# Side-chain edits in a nanobody designed against a Paracoccus LprI-domain protein

The target was a lysozyme inhibitor LprI N-terminal domain-containing protein from Paracoccus sp. SM22M-07, possibly represented here by a single domain. Its site was a helical surface combining acidic, basic and hydrophobic side chains. All structures and binding effects described here were computed, and none was measured experimentally.

Target sequence: MLPMLVKPALSQVQCPLPSMAECAIAFGTFSSQMSIDYCVSYLDHEYRNSIIEYVQCVDVDPSLSNAQKDRDTQYAISVYNQSIELFACRLRGDPIC

Starting nanobody sequence: QVQLQESGGGLVQAGGSLRLSCAASGSISIFKDMGWYRQAPGKEREFVAAISRGGSTNYADSVKGRFTISRDNAKNTVYLQMNSLKPEDTAVYYCAVSLYRGDPPVYWGQGTQVTVSS

Backbone model:
């Protein structure tokens, strides 16, 4: 019997989820148009790509069932969308997001 | 950054029609809402119409039934079909993008002039 084939912590396909985007969650309003433009570009390129890379990593993880892969993928998408919502909230200057 | 390029403005007689286009480029995927605003001389800029990425539309009362907004997501382009034009529709028309419906626009186009003669 090969009981160690499903060791999740030692699998080479362990996928760290990116945290929420720093420019979206930082305190205070944006200080300049340049900082807004940076956050737009970051969210649409580097950050989006990090979420895509996570989803691709999850997709090839042999230790995950199809149901687990789907849940992890949907969670990553929700984290991305939440970063966008926090960015919008920060742009509006809302006191509570 | 987002660049917005308007086209299709011009001079038209009252009762006529005109179709505006706005092509978006750059960091566009996060902007769920695109729309049109207008500003007549001596007046504040006012909302005209908006459309979400999913196709849901919203119109100012003054243009309902005469104007139709549509979008082509593959081309990142929004259109405003303006029918039954009136002299009071004369304005500079601006394309704009917002993160979500109801949010203030983040980026604006340069504007295109629409002039409706009697």
């Amino acid at each position: 019997m090969l009981p160690m084939l499903v060791k999740p912590a030692l699998s080479q396909v362990q996928c760290p989820l990116p945290s929420m985007a720093e420019c979206a969650i930082a305190f205070g309003t944006f200080s300049s148009q340049m900082s807004i433009d940076y956050c737009v570009s970051y969210l649409d390129h580097e950050y989006r790509n990090s979420i895509i890379e996570y989803v691709q990593c999850v997709d090839v993880d042999p230790s995950l069932s199809n149901a687990q892969k789907d849940r992890d993928t949907q969670y990553a998408i929700s984290v991305y969308n939440q970063s966008i919502e926090l960015f919008a909230c920060r742009l509006r200057g809302d006191p509570i997001c | 950054q987002v660049q917005l390029q308007e086209s299709g403005g011009g001079l038209v007689q009252a009762g006529g029609s005109l179709r505006l286009s706005c092509a978006a480029s750059g960091s566009i995927s996060i902007f769920k809402d695109m729309g049109w605003y207008r500003q007549a001389p001596g007046k504040e800029r006012e909302f005209v119409a908006a459309i979400s990425r999913g196709g849901s539309t919203n119109y100012a009362d003054s243009v309902k039934g005469r104007f139709t907004i549509s979008r082509d997501n593959a081309k990142n382009t929004v259109y405003l079909q303006m029918n039954s034009l009136k002299p009071e529709d004369t304005a500079v028309y601006y394309c704009a993008v917002s993160l979500y419906r109801g949010d203030p626009p983040v980026y604006w186009g340069q504007g295109t002039q629409v002039t409706v003669s009697s």

Residues are numbered sequentially along each chain, without an antibody numbering scheme. The nanobody's CDR1 loop lay against target V40, D44 and R48, while CDR3 reached from I84 to R92 and also met D37. Each mutant was compared with its parent, the best design up to that point.

## 1. Y100→R

Binder Y100, in CDR3, packed against target I84, E85 and A88 and hydrogen-bonded to the E85 backbone. Taken alone, the Y100→R mutant was predicted to bind less tightly than the parent. No reliable pose emerged. Arginine could in principle pair with E85, but probably replaced the ring's packing poorly.

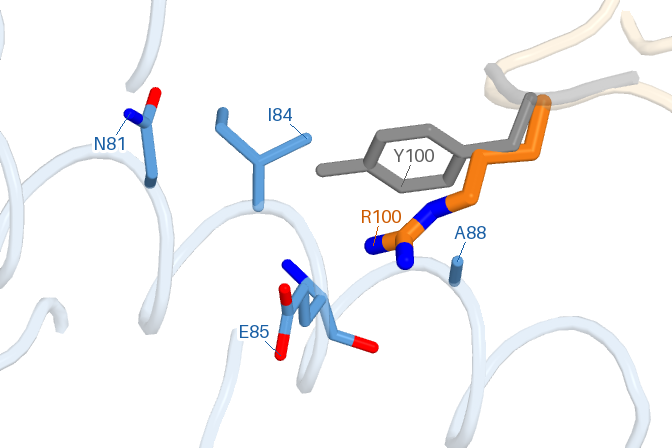
Y100→R beside target N81, I84, E85 and A88, with the old side chain in gray, the new one in orange and target residues in blue. In every panel, a dashed line is a polar contact in that particular model; a bond that most other predictions lack is treated as absent in the text.

## 2. S29→L and Y107→E

Binder S29, in CDR1, hydrogen-bonded to target D44 and R48, while Y107, in CDR3, hydrogen-bonded to D37 and packed against V40. Applied to the parent, the pair strongly disfavored binding in the model. The complex could not be placed with confidence. Leucine cannot make serine's side-chain hydrogen bonds, and glutamate might be repelled by D37, but the two effects were not separated.

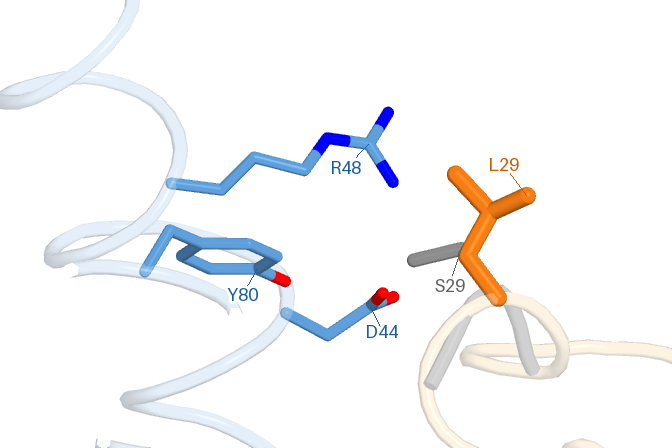
S29→L near target D44, R48 and Y80, with the mutant overlaid on the parent's pose.

## 3. Y107→V

This edit put a short, branched side chain in place of the tyrosine touching target D37 and V40. Recognition of the target was expected to deteriorate sharply, and the pose was uncertain. Valine lacks a hydroxyl for D37 and was probably too short to cover V40.

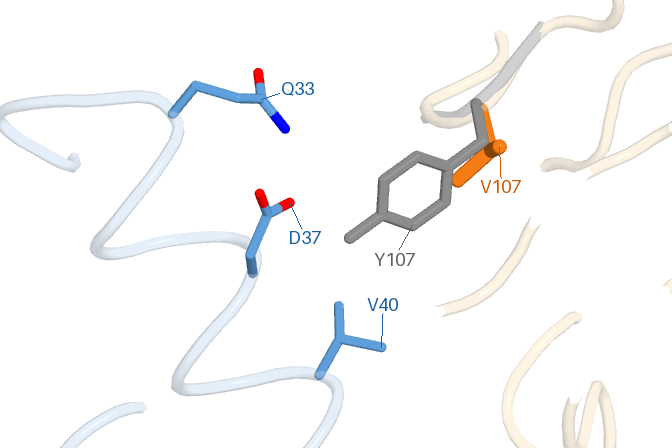
Y107→V near target Q33, D37 and V40, with the mutant overlaid on the parent's pose.

## 4. S27→K and Y100→G

Binder S27, in CDR1, rested against target V40 and D44, and Y100 lay across I84, E85 and A88. The double mutant was predicted to bind far less tightly than the parent, with no dependable pose. Removing the ring plausibly cost packing, although the longer lysine may also have fitted badly.

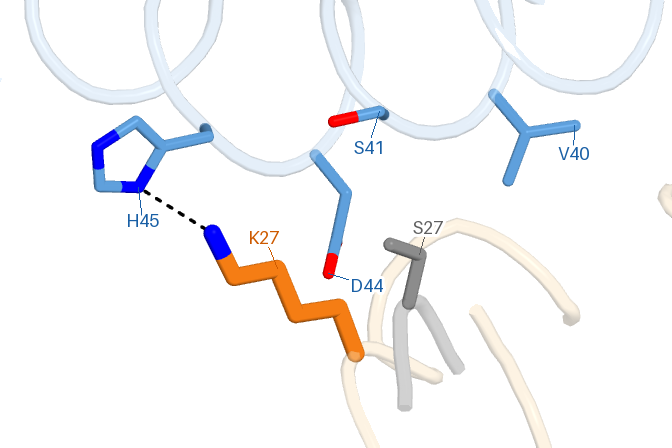
S27→K beside target V40, S41, D44 and H45.

## 5. F31→Y

Binder F31, in CDR1, packed against target V40. Adding a hydroxyl to its ring strongly disfavored binding in the model. No trustworthy pose was available to explain so large an effect, though the hydroxyl may have lacked room or a polar partner.

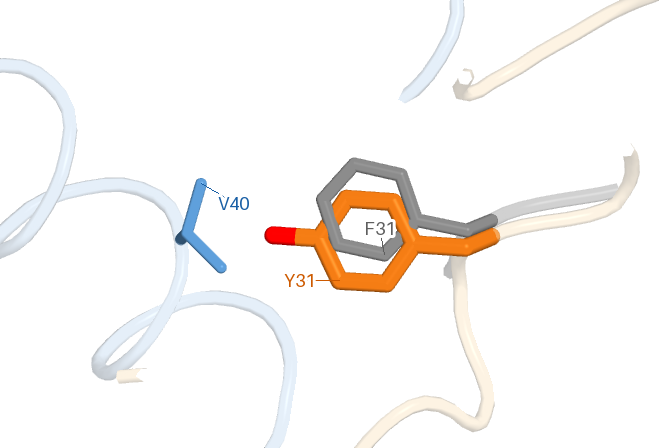
F31→Y beside target V40.

## 6. G26→F

Binder G26, in CDR1, only grazed target D44. With G26→F, recognition was expected to deteriorate markedly, and the binding mode was unresolved. Glycine permits backbone angles that strain other residues, so the edit may have distorted the loop.

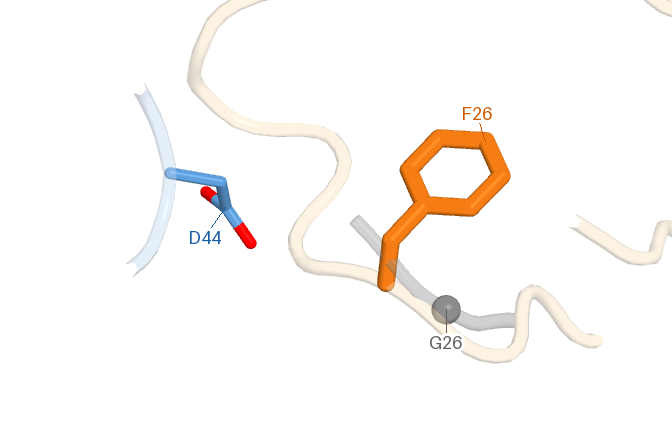
G26→F near target D44.

## 7. I28→V and F31→G

In CDR1, binder I28 made marginal contact with target D44, and F31 packed against V40. Together, the edits were predicted to make binding much weaker, and they gave no convincing pose. Losing the whole phenyl ring seemed the more drastic change, but neither edit was tested alone.

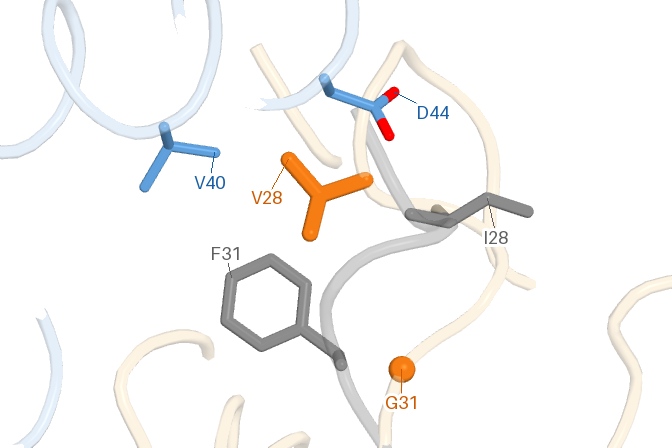
I28→V and F31→G near target V40 and D44, with the mutant overlaid on the parent's pose.

## 8. I30→W and L99→G

Binder I30, in CDR1, sat among target V40, L43, D44 and I84, while L99, in CDR3, packed against F87 and A88. Applied to the parent, these edits heavily disfavored predicted binding. The pose was unreliable. Tryptophan may have crowded one part of this largely hydrophobic patch, glycine may have left another uncovered, or both.

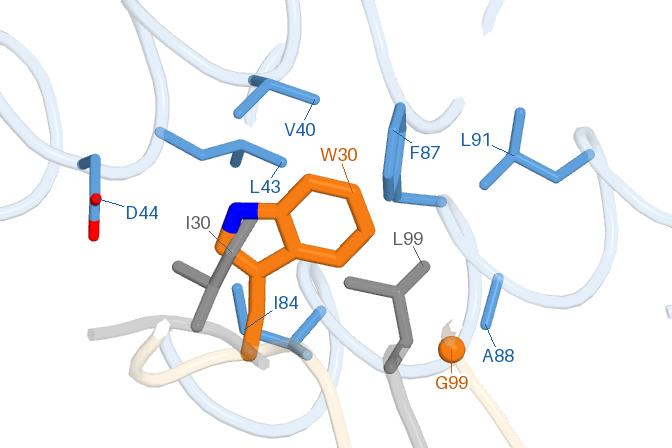
I30→W and L99→G among target V40, L43, D44, I84, F87, A88 and L91.

## 9. S29→R and L99→F

Binder S29 hydrogen-bonded to target D44 and R48, and L99 touched F87 and A88. With both edits, recognition was expected to improve greatly, and this mutant became the parent.

R29 formed a salt bridge with D44 and packed against both D44 and R48, despite sharing the latter's positive charge. F99 kept the leucine's contacts and extended to I84 and L91. Elsewhere, binder S27 gained a hydrogen bond to D44 and D103 packed against R92, while I30 lost contact with L43 and Y100 with I84. Charge pairing and wider hydrophobic contact were both plausible contributors, and neither edit could be credited alone.

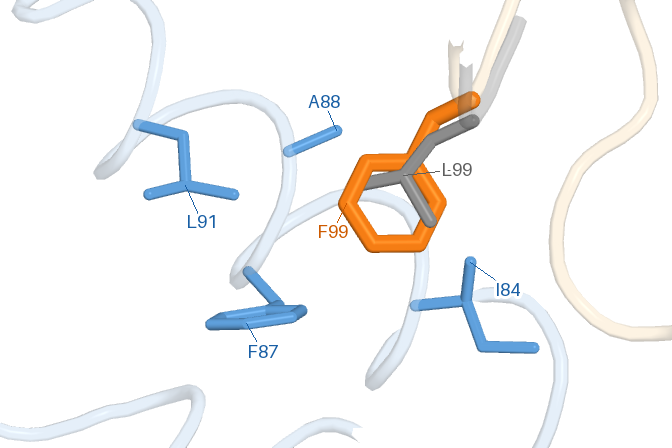
L99→F beside target I84, F87, A88 and L91.

## 10. F99→V

The newly introduced F99 touched target I84, F87, A88 and L91. Taken alone, the F99→V mutant was predicted to bind more tightly than the parent, and it was carried forward with R29.

V99 touched only F87 and A88. Binder I30 gained packing against F87, while it and R29 both lost packing against D44. The smaller side chain may have let CDR1 settle onto the hydrophobic patch. The aromatic ring was evidently dispensable, and more contacts at this position did not mean a better prediction.

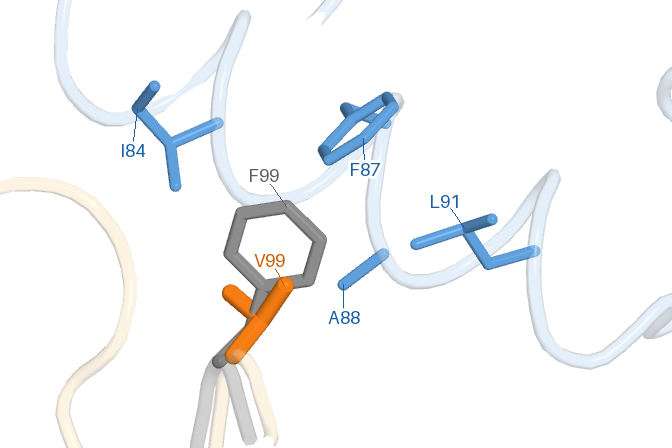
F99→V beside target I84, F87, A88 and L91.

## 11. Y107→F

This edit removed only the hydroxyl from the tyrosine that hydrogen-bonded to target D37 and packed against V40. Applied to the parent, it disfavored binding in the model.

F107 retained the V40 contact but lost the bond to D37. Binder V106 gained packing against L91, and R29 lost a hydrogen bond to the D44 backbone. Together with the larger penalty for valine in an earlier parent, this suggested that both the ring and its hydroxyl contributed.

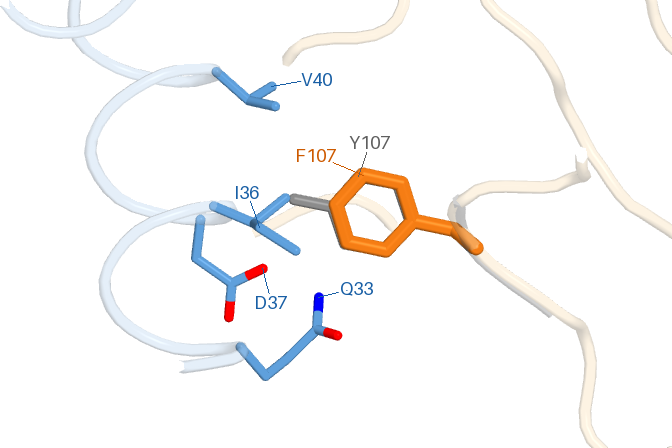
Y107→F beside target Q33, I36, D37 and V40.

## 12. V99→D

Binder V99 lay against target F87 and A88. With aspartate in its place, recognition was expected to deteriorate severely, and no credible pose was found. Although similar in size to valine, aspartate would be costly to strip of water against these nonpolar residues.

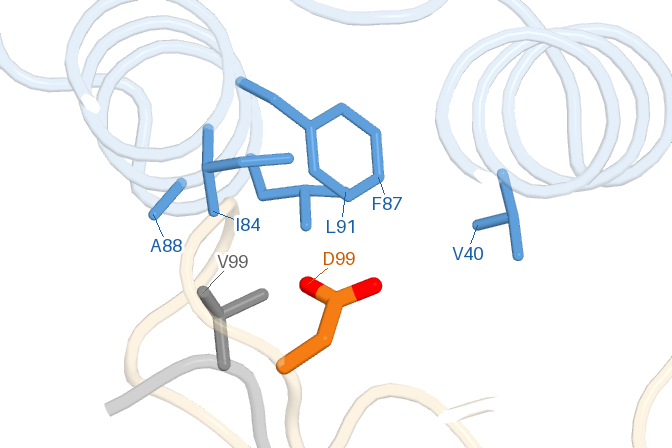
V99→D near target V40, I84, F87, A88 and L91, with the mutant overlaid on the parent's pose.

## 13. Y100→F

In this parent, binder Y100 packed against target E85 and A88. The Y100→F mutant was predicted to bind far less tightly.

The nanobody adopted a different pose, with F100 against target R48, I51, I52, I77 and Y80. The contacts did not explain why losing the hydroxyl mattered so much, since Y100 no longer showed its original hydrogen bond to the E85 backbone.

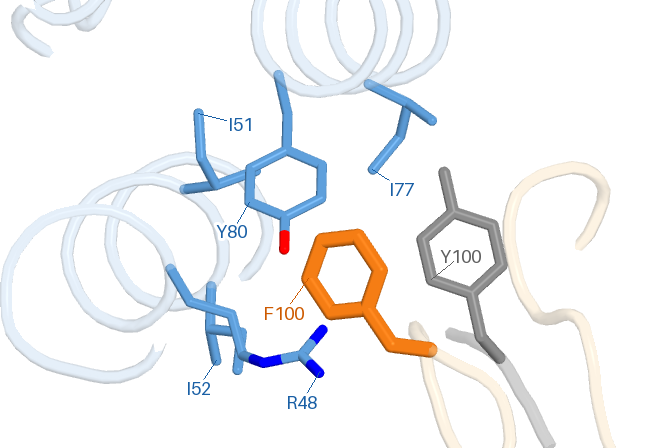
Y100→F beside target R48, I51, I52, I77 and Y80, with the parent overlaid on the mutant's pose.

## 14. G26→T

Binder G26 still made only glancing contact with target D44. Replacing it with threonine strongly disfavored binding in the model. T26 found no stable target contact, and neighboring S27 lost its packing against D44. As with phenylalanine, an altered loop backbone was a plausible cause.

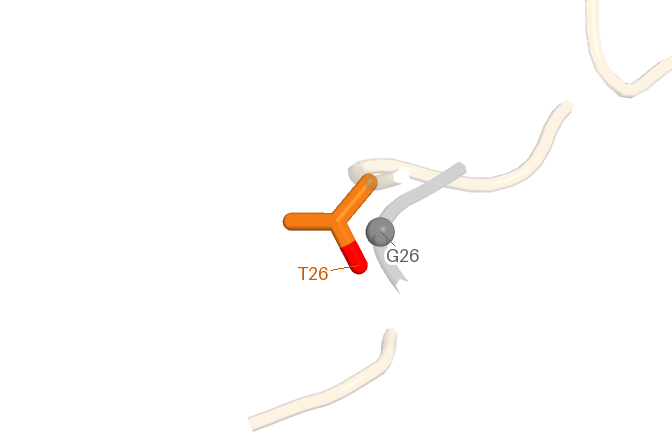
G26→T, with no target residue close enough to be drawn.

## 15. G26→V

Here the glycine at the edge of target D44 was replaced by a small nonpolar residue. Recognition was expected to deteriorate steeply, and the pose could not be established. Aromatic, polar and aliphatic replacements had thus fared alike, suggesting that the loop needed glycine's compactness or backbone freedom.

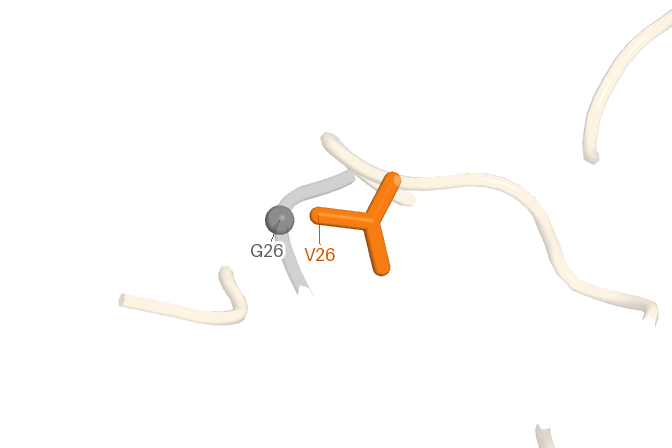
G26→V overlaid on the parent's pose, with no target residue close enough to be drawn.

## 16. I30→L and V99→Y

Binder I30 packed against target V40, I84 and F87, and V99 against F87 and A88. The double mutant was predicted to bind much less tightly than the parent.

L30 touched V40 and D44, while Y99 packed against I84, E85 and A88 and hydrogen-bonded to E85. Neither reached F87. Binder R29 regained packing against D44 but lost its bond to that residue's backbone, Y100 lost A88, and P104 lost R92. The new hydrogen bond apparently did not offset the disrupted packing, though the cost could not be assigned to either edit.

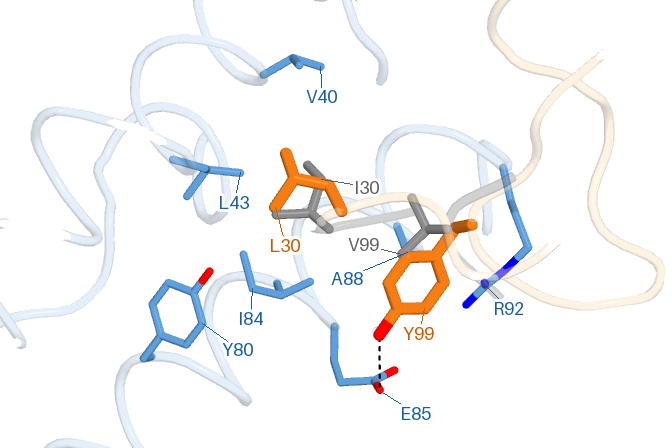
I30→L and V99→Y among target V40, L43, Y80, I84, E85, A88 and R92.

## The final design and what the target favored

The best design was mutant 10, which differed from the start by S29→R and L99→V. It had a confidently modelled interface and was predicted to bind far better than the starting nanobody.

Final nanobody sequence: QVQLQESGGGLVQAGGSLRLSCAASGSIRIFKDMGWYRQAPGKEREFVAAISRGGSTNYADSVKGRFTISRDNAKNTVYLQMNSLKPEDTAVYYCAVSVYRGDPPVYWGQGTQVTVSS

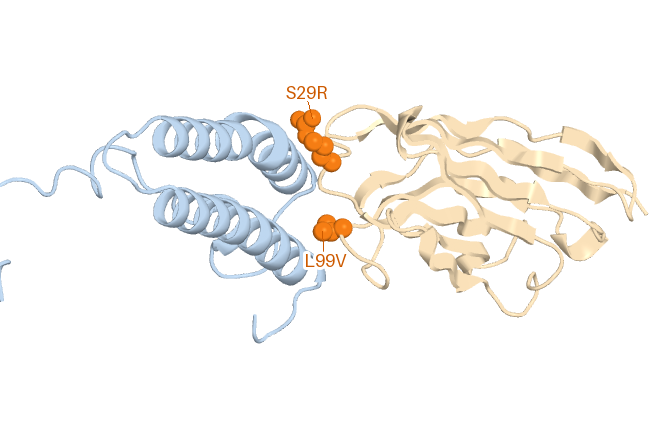
The final complex, with the target in pale blue, the binder in pale orange and side chains that differ from the start as orange spheres.

The predictions favored compact hydrophobic side chains at the center of the site, with binder I30 against target V40, I84 and F87, and V99 against F87 and A88. Around these, they favored F31 on V40, Y100 on E85 and A88, and Y107 with its ring on V40 and its hydroxyl at D37.

The best designs also paired polar groups with the target's charges. Binder R29 formed a salt bridge with D44, supported by a hydrogen bond from S27, although arginine was never tested alone. Binder D103 paired with R92, P104 packed against it, and framework Q1 touched D37, but these three positions were not varied.

The predictions argued against replacing G26, placing an acid at position 99, substituting either interface tyrosine even with phenylalanine, or adding a hydroxyl to F31. Overall, they favored a close nonpolar fit over added bulk, bordered by side chains that complemented the target's charges.